Reading a Designed Minibinder Against Acetyltransferase YpeA, Swap by Swap

The target is the acetyltransferase YpeA from Arachnia propionica, possibly one domain of it. The binder is an 81-residue minibinder.

Target sequence: MKTSARIRPAVKSDCPAILEVMFSTPMSRESSWWLNTVESLEAKLASGGGFVAEADGRIVGCVMHVVSDTDLVLRGLAVRPEFENRGIGTALVEAVETKARARDLPRVLLAVSASNLEVCDYYLRLGYVVSEEPYAHAAPGRPAPVVFTKEL
Starting binder sequence: NRRRQRRAIEQQLKLLQFLMRRLQRWRRERRRRRRHGEAAADAADEMSEEEAREMEAYIEKLKRRLARDIAEDARDRRRQR

The predicted pose of the binder on its target:
């Protein structure tokens, strides 16, 4: 069954809800994911941008993006577990890809944590390919993530 | 269609090879650190033991899926003859 969710640009006032969505997902305790705060998300939106998915009167999904060199870097993709498997994550990724095209950026780049490798299958299905490239936004003292790219 | 399936197999194989190389590198670095005490703790691929086990488990899962996909592709090609 598919639920229609509305995708729109994220705004600063969304950040408390975005944090709730991110913290609703199952992530390894060692992940830097848990270090996010409302303030860090506000900074990420200010330096780049993001999208939210709305359903049932609330924010149920999110994604952020930032330009790095010639790439649009996709980060912070999350969907509330009870809203998974409804195409919401795909719609959020597609919004980032559309943003990249609108800005004449040739490629979307993302990173998958070593503690979350199951999502690699998802990105492969969306046409992403694994890359040997280093990840420019890697957290210090953490394992290098698996980098994926998609040419637009 | 068959073109999409073959491309999917190719991309899965690339990911499998990439992850296997990373796990091998991690194991090699871990052996080196043991020989030199803990002076080599700052190696580039510093996965935890738990993360390495998870990567190993995912690699095995990917191998099984890839084997199934390859076998299905081979059967489909035989039916086309």
């Amino acid at each position: 069954m598919k639920t229609s969710a509305r995708i729109r640009p994220a705004v600063k006032s969304d950040c408390p809800a975005i944090l709730e969505v991110m913290f609703s997902t199952p992530m390894s305790r060692e992940s830097s994911w848990w270090l996010n705060t409302v303030e860090s998300l506000e900074a990420k939106l200010a330096s780049g941008g993001g999208f939210v998915a709305e359903a049932d009167g609330r924010i149920v999904g999110c994604v952020m993006h930032v330009v790095s060199d010639t790439d649009l870097v996709l980060r912070g993709l999350a969907v509330r577990p009870e809203f998974e498997n409804r195409g919401i994550g795909t719609a959020l990724v597609e919004a980032v890809e559309t943003k990249a095209r609108a800005r004449d950026l040739p490629r979307v780049l993302l990173a998958v944590s070593a503690s979350n490798l199951e999502v690699c299958d998802y990105y492969l299905r969306l046409g992403y390919v694994v890359s040997e490239e280093p990840y420019a936004h890697a957290a210090p003292g953490r394992p290098a993530p698996v980098v994926f790219t998609k040419e637009l | 269609n068959r073109r999409r399936q073959r491309r999917a197999i190719e991309q899965q194989l690339k990911l499998l090879q990439f992850l296997m190389r990373r796990l091998q590198r991690w194991r090699r670095e871990r052996r080196r650190r043991r020989r030199h005490g803990e002076a080599a703790a700052d190696a580039a691929d510093e996965m935890s033991e738990e993360e390495a086990r998870e990567m190993e488990a995912y690699i095995e899962k990917l191998k099984r899926r890839l084997a199934r996909d390859i076998a299905e592709d081979a059967r489909d090609r035989r039916r086309q003859r």

Structures and outcomes here are all computed, none measured, so every statement about binding is a prediction.

The site on the target combines a helix, two strand residues and several loops. The helix offers greasy Leu117, Cys120 and Leu124 beside acidic Glu118 and Asp121. Val130, Val146 and Phe148 extend the greasy surface, with acidic Glu132 at its edge. Loops around Ala114 and Gly141 to Pro145 form the rim. In the starting binder, helix 1 places Leu15 and Phe18 on the greasy surface, Arg21 against Glu132, and Arg22 against the backbone of Ala144 and Pro145. Helix 2 brings Met55 to Leu117, and Tyr58 and Arg65 to Asp121. The loop between them rests Met47 on Ala114 and Pro143. Each mutant below is compared with the working design, the best binder so far.

1. Q: What do Ala44Gly, Ser48Ala and Glu51Thr do together? In the binder's loop, Ala44 has no steady contact and Ser48 hydrogen-bonds target Glu30. Glu51, at the start of helix 2, sits near Glu30, like charge facing like.
A: Predicted binding is far weaker, and the working design stays as it was. The model finds no trustworthy placement for this mutant, so there are no new contacts to read. Flexible glycine in the loop may contribute, but the trio isolates no cause.

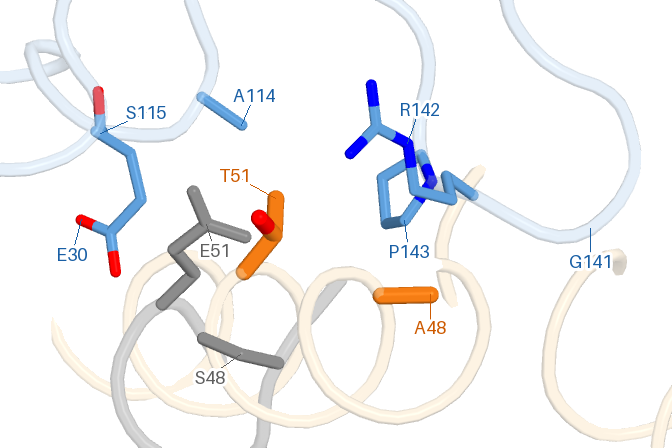
Glu51Thr and Ser48Ala near target Glu30, Ala114, Ser115, Gly141, Arg142 and Pro143, with old side chains gray, new ones orange and target residues blue. Throughout, dashed lines are the polar contacts of just the one model drawn; a bond that most other predictions lack is treated as absent in the text.

2. Q: How do larger rings fare in Phe18Trp, Leu19Phe and Tyr58Trp? Phe18 packs against target Val130, Glu132 and Val146; Leu19 only grazes Leu117 and Val146; Tyr58 packs on Leu117, Glu118 and Asp121 and hydrogen-bonds Asp121.
A: This mutant is predicted to bind far more weakly, so it is set aside. Trp18 shifts to Pro145 and Val146, Phe19 packs on Leu117, and Trp58 keeps only Leu117. Leu15 also loses Phe148. The added bulk probably disturbs the fit, though no single swap can be blamed.

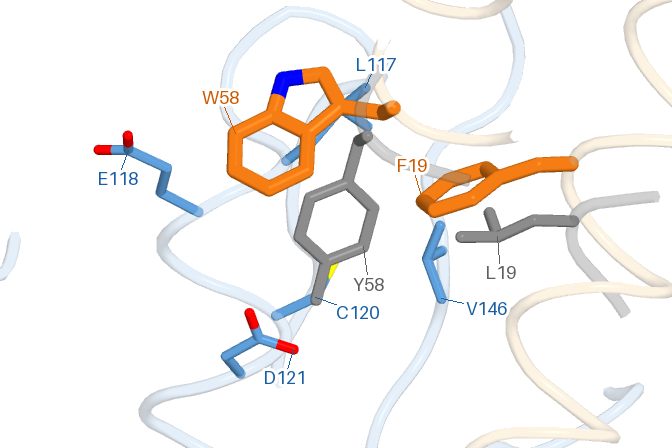
Tyr58Trp and Leu19Phe near target Leu117, Glu118, Cys120, Asp121 and Val146.

3. Q: What follows from Lys14Glu, Arg22Gln and Glu51Asn? Lys14 lightly touches target Val130, Arg22 hydrogen-bonds the backbone of Ala144 and Pro145, and Glu51 lies near like-charged Glu30.
A: The combination is predicted to be severely damaging, and the working design is unchanged. Asn51 gains packing on Ala114 and Pro143, but Glu14 touches nothing steadily and Gln22 merely brushes Ala144. Losing the arginine's backbone hydrogen bonds is a likely cost, not an isolated one.

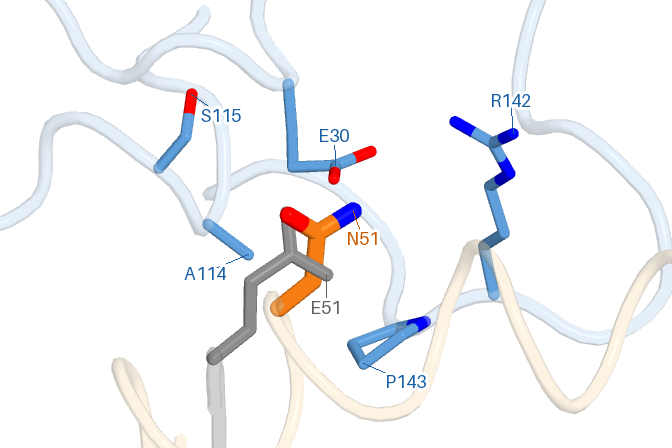
Glu51Asn near target Glu30, Ala114, Ser115, Arg142 and Pro143.

4. Q: What does Ala44Pro do alone? Ala44 lies in the loop between the helices, without steady target contact.
A: Predicted binding is stronger, and Pro44 joins the working design. The proline makes only slight contact with target Gly141 and Arg142. Elsewhere, Gln11 gains hydrogen bonds to the backbone of Leu124 and Tyr128, and Leu15 reaches Leu124. Proline is rigid, so a steadier loop is a plausible reason.

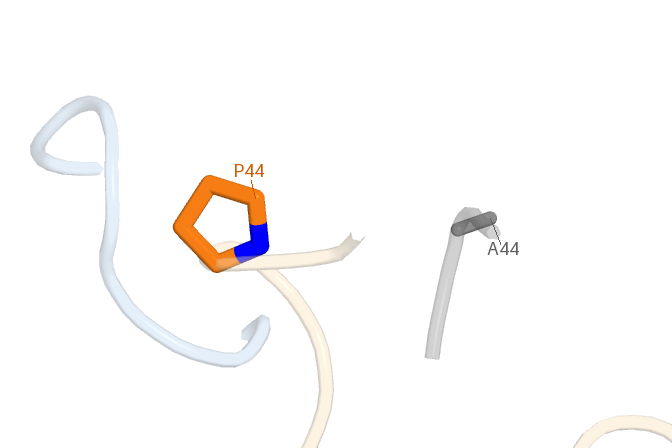
Ala44Pro, with the old binder laid onto the new pose and no target residue close enough to be drawn.

5. Q: Can Met47Leu replace one greasy loop side chain with another? In the working design, Met47 packs on target Pro143.
A: The swap is predicted to be tolerated, with no real change, and it is not carried forward. Leu47 packs on the same proline, presumably because both side chains are greasy and similar in size.

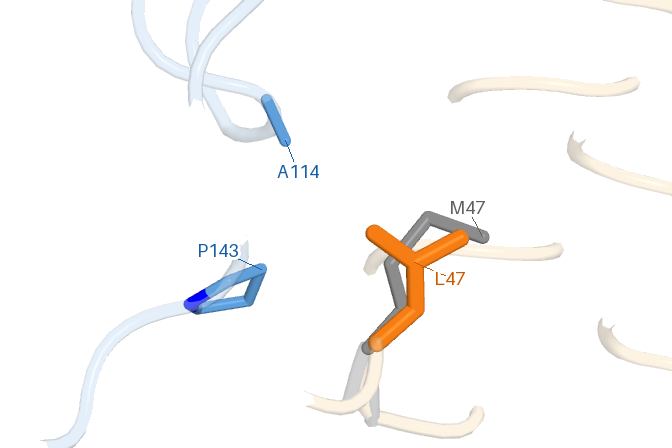
Met47Leu near target Ala114 and Pro143.

6. Q: What do Ala8Tyr, Glu46Gln and Lys61Arg do as a group? Ala8 has no steady contact, Glu46 grazes target Pro143, and Lys61 forms salt bridges with Glu118 and Asp121.
A: Predicted binding is about level, so the working design stays. Tyr8 packs on Asp121, Leu124 and Arg125 and hydrogen-bonds Asp121; Gln46 packs on Gly141; Arg61 keeps only the Glu118 bridge. Gln11 loses its backbone hydrogen bonds, so gains and losses may offset each other.

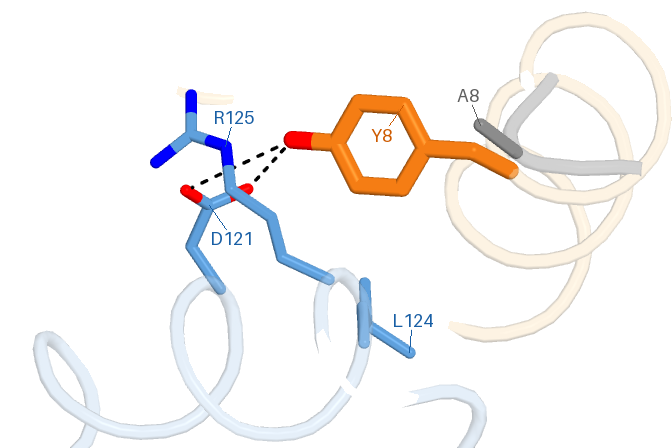
Ala8Tyr near target Asp121, Leu124 and Arg125.

7. Q: And Lys61Arg by itself? Lys61, on helix 2, bridges target Glu118 and Asp121.
A: It is predicted to be tolerated, with binding essentially unchanged, and is not adopted. Arg61 holds Glu118 but not Asp121, and Gln11 loses its hydrogen bond to the backbone of Leu124. Keeping a positive charge beside Glu118 probably matters more than which residue carries it.

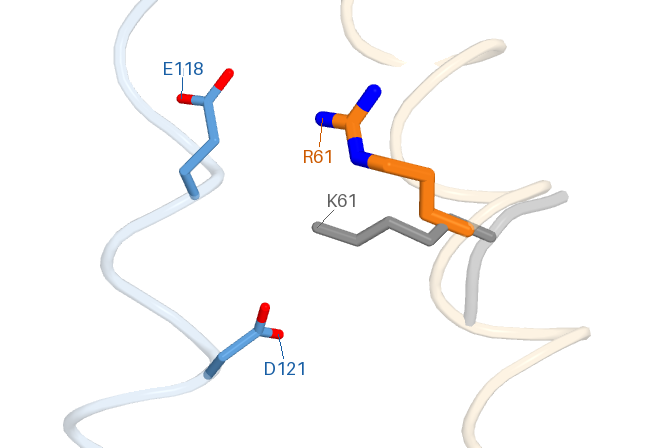
Lys61Arg near target Glu118 and Asp121.

8. Q: What results from Glu46Leu, Met55Leu and Arg65Ser? Glu46 brushes target Pro143, Met55 packs on Leu117, and Arg65 forms a salt bridge with Asp121.
A: The mutant is predicted to bind far more weakly and is dropped. Leu46 and Leu55 repeat the old contacts, while Ser65 has none. Short, uncharged serine cannot replace the salt bridge, which may explain part of the loss, though the swaps come together.

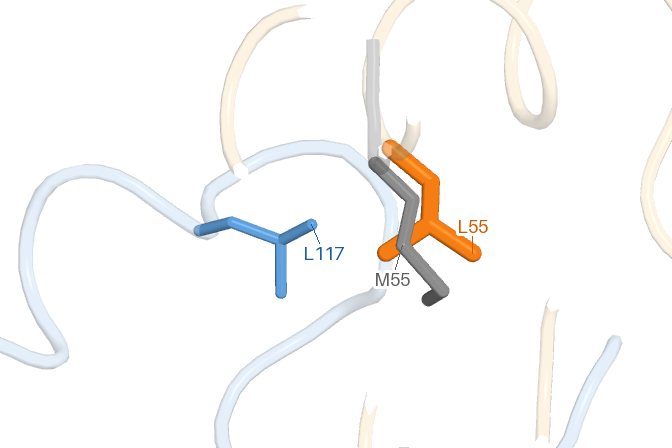
Met55Leu near target Leu117.

9. Q: How does the loop region respond to Asp45Glu, Glu46Lys and Glu51Met? Asp45 packs on target Gly141 and hydrogen-bonds its backbone, Glu46 touches Pro143 lightly, and Glu51 lightly touches Ser115 and Pro143.
A: Predicted binding is much weaker, and the working design holds. Met51 gains packing on Ser115 and Pro143, and Lys46 grazes Arg142 and Pro143, but Glu45 loses its contact with the target. Losing the Asp45 hydrogen bond may hurt; the trio leaves that unproven.

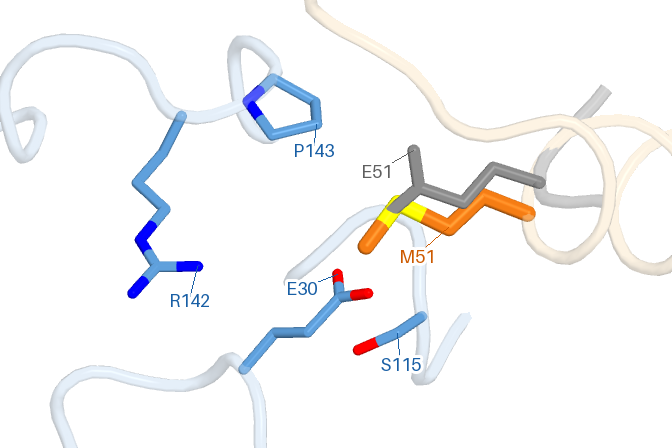
Glu51Met near target Glu30, Ser115, Arg142 and Pro143.

10. Q: What do Gln12His, Tyr58Phe and Arg65Glu do? Gln12 barely reaches target Leu124, Tyr58 packs on Leu117, Glu118, Cys120 and Asp121 and hydrogen-bonds Asp121, and Arg65 bridges Asp121.
A: Together they are predicted to be damaging, and none is kept. His12 packs on Leu124 and hydrogen-bonds Asp121, and Phe58 keeps its packing except on Asp121. Glu65 makes no steady contact. Reversing the charge opposite acidic Asp121 is a likely, though not isolated, cost.

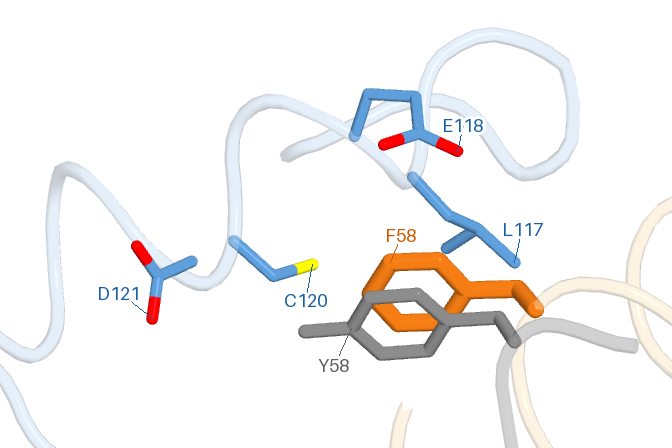
Tyr58Phe near target Leu117, Glu118, Cys120 and Asp121.

11. Q: What happens with Lys14Arg, Phe18Tyr and Pro44Ala, the last undoing an adopted swap? Lys14 packs on target Val129, Phe18 on Val130, Glu132 and Val146, and Pro44 skims Gly141 and Arg142.
A: This mutant is predicted to bind about as well, and the working design, proline included, remains. Arg14 and Tyr18 keep the old contacts, and Ala44 also brushes Pro143. Like replacing like, in charge at 14 and aromaticity at 18, probably explains the tolerance. It also casts some doubt on how much Pro44 contributes.

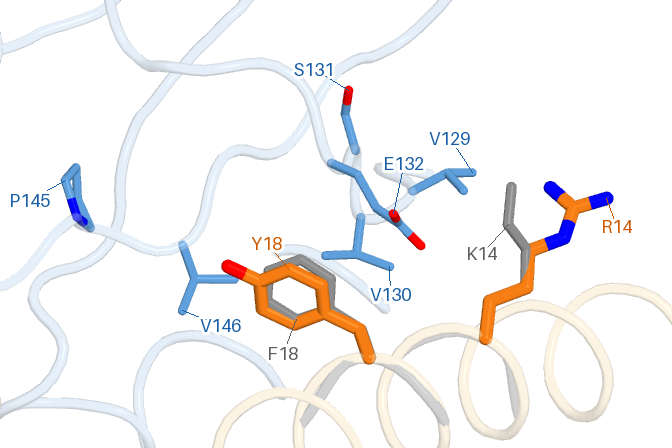
Phe18Tyr and Lys14Arg near target Val129, Val130, Ser131, Glu132, Pro145 and Val146.

12. Q: What do Gln12Arg, Phe18Lys and Tyr58Val do? Gln12 touches target Leu124 lightly, Phe18 packs on Val130, Glu132 and Val146, and Tyr58 packs around Leu117 to Asp121 and hydrogen-bonds Asp121.
A: Predicted binding falls sharply, and the working design stands. New salt bridges form, Arg12 with Asp121 and Lys18 with Glu132, but Arg12 also sits near like-charged Arg125. Val58 keeps only Leu117 and Glu118. Losing two aromatic rings from a greasy surface probably outweighs the added charge pairs.

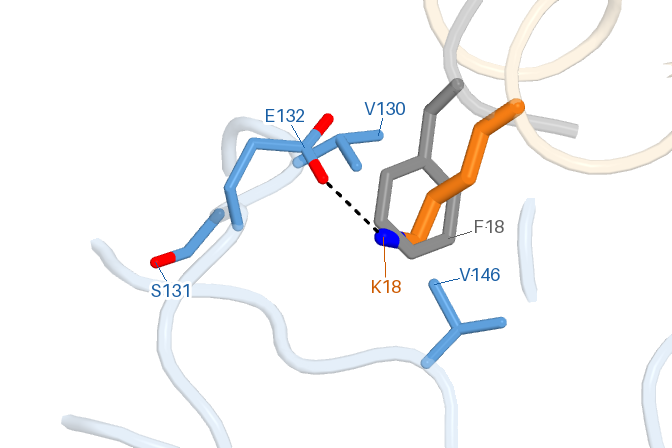
Phe18Lys near target Val130, Ser131, Glu132 and Val146.

13. Q: What does Ala8Tyr do alone? Ala8, near the start of helix 1, makes no steady contact.
A: It is predicted to be tolerated, neither helping nor hurting, and is not adopted. Tyr8 packs on target Leu124 and Arg125. Meanwhile Gln11 loses both backbone hydrogen bonds and Lys61 its bridge to Asp121, so the new packing may only repay those losses.

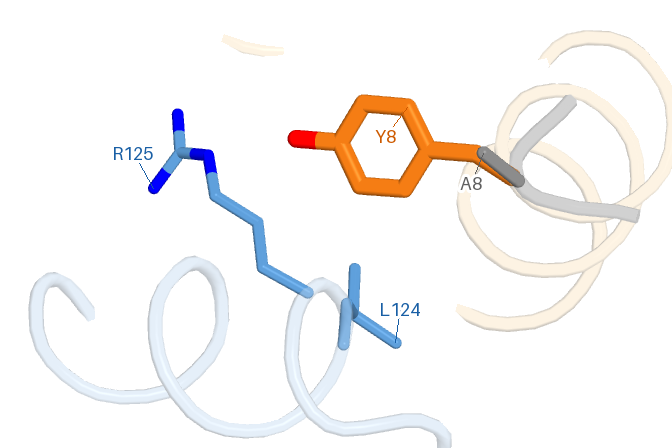
Ala8Tyr near target Leu124 and Arg125.

14. Q: Can a greasy side chain stand in at Arg22Leu? Arg22, on helix 1, hydrogen-bonds the backbone of target Ala144.
A: The swap is predicted to be highly damaging, and Arg22 stays. Leu22 finds no steady contact, Gln11 loses its hydrogen bonds, and Leu15 loses Phe148. A leucine side chain cannot form hydrogen bonds, which likely accounts for much of the drop.

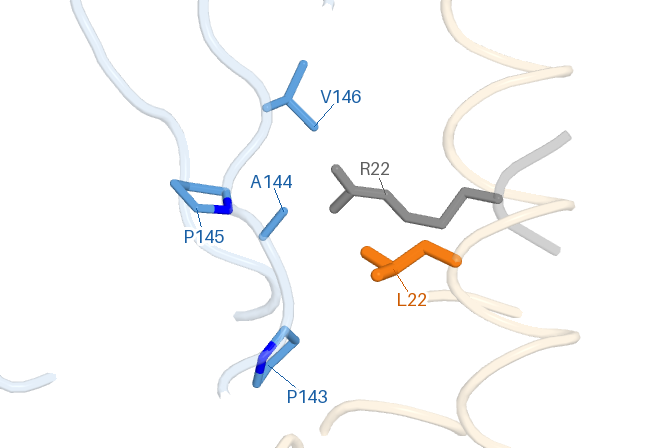
Arg22Leu near target Pro143, Ala144, Pro145 and Val146.

15. Q: What do Ala8Tyr, Gln11Ala and Met47Leu do together? Ala8 is without steady contact, Gln11 hydrogen-bonds the backbone of target Leu124 and Tyr128, and Met47 packs on Pro143.
A: Predicted binding is stronger, and all three swaps enter the working design. Tyr8 packs on Leu124 and Arg125, Leu47 keeps Pro143, and Ala11 only skims Leu124, Tyr128 and Val129. Tyr8 and Leu47 are each neutral alone, so the gain may come from Ala11 or from the combination; the contacts do not settle it.

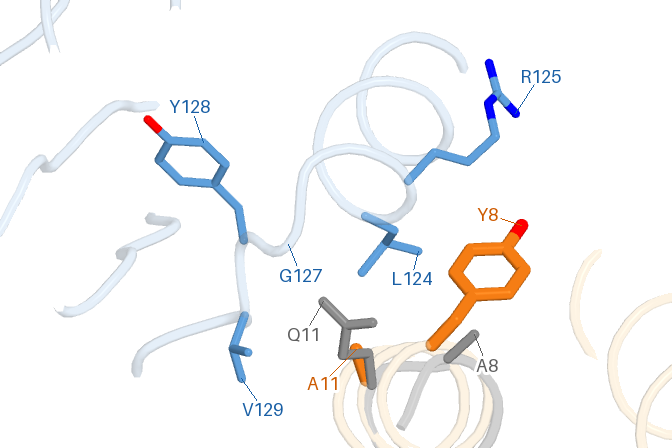
Gln11Ala and Ala8Tyr near target Leu124, Arg125, Gly127, Tyr128 and Val129.

16. Q: What does Glu46Gln do alone? Glu46, in the loop, merely grazes target Pro143.
A: Predicted binding is unchanged, and Glu46 remains. Gln46 packs on Gly141 and Arg142 and hydrogen-bonds the backbone of Arg142. Why these extra contacts bring no predicted gain is not clear from the model.

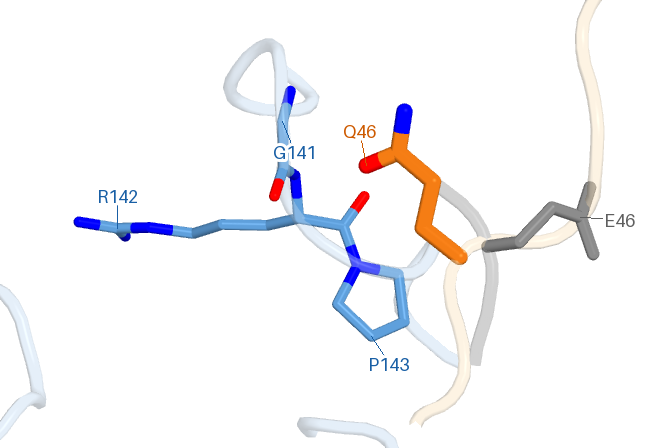
Glu46Gln near target Gly141, Arg142 and Pro143.

17. Q: How do three aromatic swaps, Leu15Phe, Phe18Tyr and Tyr58Phe, behave? Leu15 packs on target Cys120, Leu124, Val130 and Phe148, Phe18 on Val130, Glu132 and Val146, and Tyr58 on Leu117, Glu118 and Asp121, with a hydrogen bond to Asp121.
A: The group is predicted to be tolerated, with no clear change, and is not carried forward. Phe15 and Tyr18 keep every old contact. Phe58 loses Asp121, but Tyr8 now packs on and hydrogen-bonds it, which may compensate.

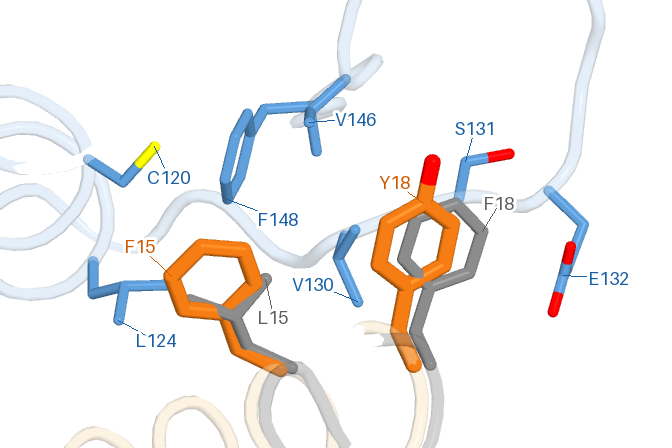
Leu15Phe and Phe18Tyr near target Cys120, Leu124, Val130, Ser131, Glu132, Val146 and Phe148.

18. Q: What do Gln12Lys, Arg35Ala and Tyr58Phe do? Gln12 lightly touches target Leu124, Arg35 touches nothing steadily, and Tyr58 packs on Leu117, Glu118 and Asp121 and hydrogen-bonds Asp121.
A: This mutant is predicted to bind about equally well, and the working design is retained. Lys12 packs on Leu124 and bridges Asp121, while Tyr8 hydrogen-bonds Asp121 and Arg125. These polar contacts may make up for the hydrogen bond Phe58 cannot form.

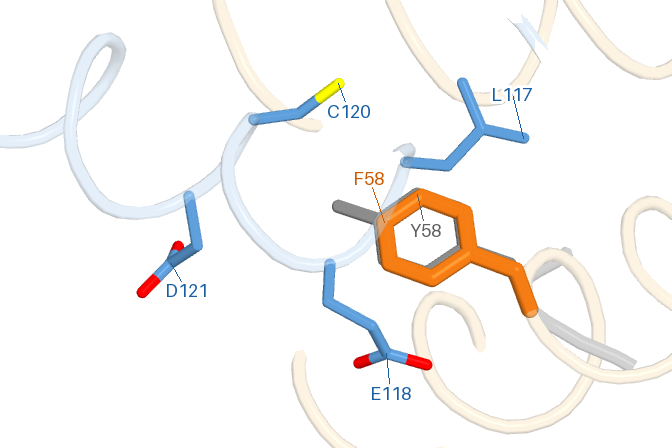
Tyr58Phe near target Leu117, Glu118, Cys120 and Asp121.

19. Q: What does Leu19Asn do? Leu19, on helix 1, only lightly touches target Val146.
A: Predicted binding is far weaker, and Leu19 stays. The model no longer settles on a reliable pose, so no new contacts can be described. So light a contact does not explain so large a drop; polar asparagine may simply suit this greasy neighborhood badly.

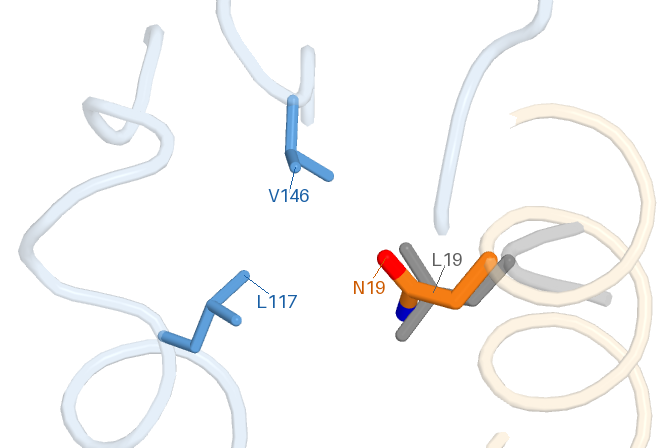
Leu19Asn near target Leu117 and Val146.

The best design overall is therefore the one carrying Ala8Tyr, Gln11Ala, Ala44Pro and Met47Leu, with predicted binding far stronger than the starting binder's.

Final binder sequence: NRRRQRRYIEAQLKLLQFLMRRLQRWRRERRRRRRHGEAAADAPDELSEEEAREMEAYIEKLKRRLARDIAEDARDRRRQR

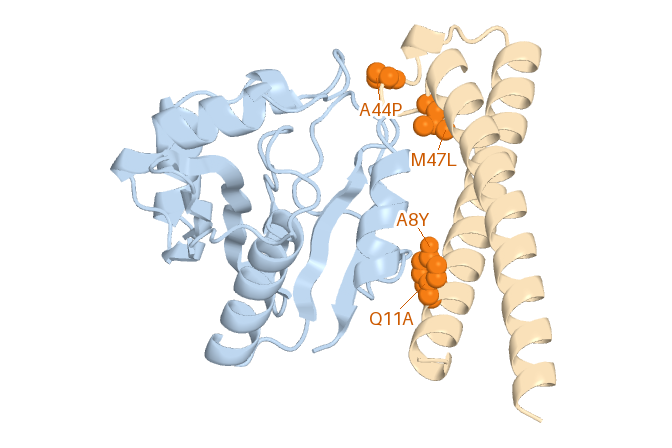
The whole final complex, target pale blue and binder pale orange, with the side chains that differ from the start as orange spheres.

What does this target want from a binder? On its greasy surface, the predictions favor a large greasy residue at 15, where Leu and Phe both serve, and an aromatic at 18, Phe or Tyr. Trp and Lys at 18 appear only in failing groups. Leu19 deserves protection: Asn alone is severely damaging, despite the light contact. At 58 an aromatic ring looks useful. Phe is tolerated in two groups but sits in one weaker one, while Trp and Val appear only in much weaker ones.

Around the acidic residues, positive charge is favored. Lys or Arg works at 61 beside Glu118. Arg65 pairs with Asp121, and the groups that replace it with Ser or Glu all weaken. Arg21 pairs with Glu132 but is never tested. More charge is not always better: at 12, Lys is tolerated in one group, while Arg falls in a much weaker one.

At the rim, Arg22 is worth keeping for its hydrogen bond to the backbone of Ala144; Leu there is severely damaging alone. Position 47 accepts Met or Leu against Pro143, and 46 accepts Glu or Gln. Glu51, which bridges Arg142 in the final model, is best left alone, since Thr, Asn and Met all occur in much weaker groups, though never by themselves. Pro44 helps when added alone, yet a group that reverts it holds level, so its value is less certain. Tyr8 and Ala11 belong to a favorable combination whose credit cannot be divided.

The predictions advise against removing the greasy or aromatic anchors, the arginine at 22, or the positive charge facing Asp121. They also show that an added contact does not guarantee a better binder.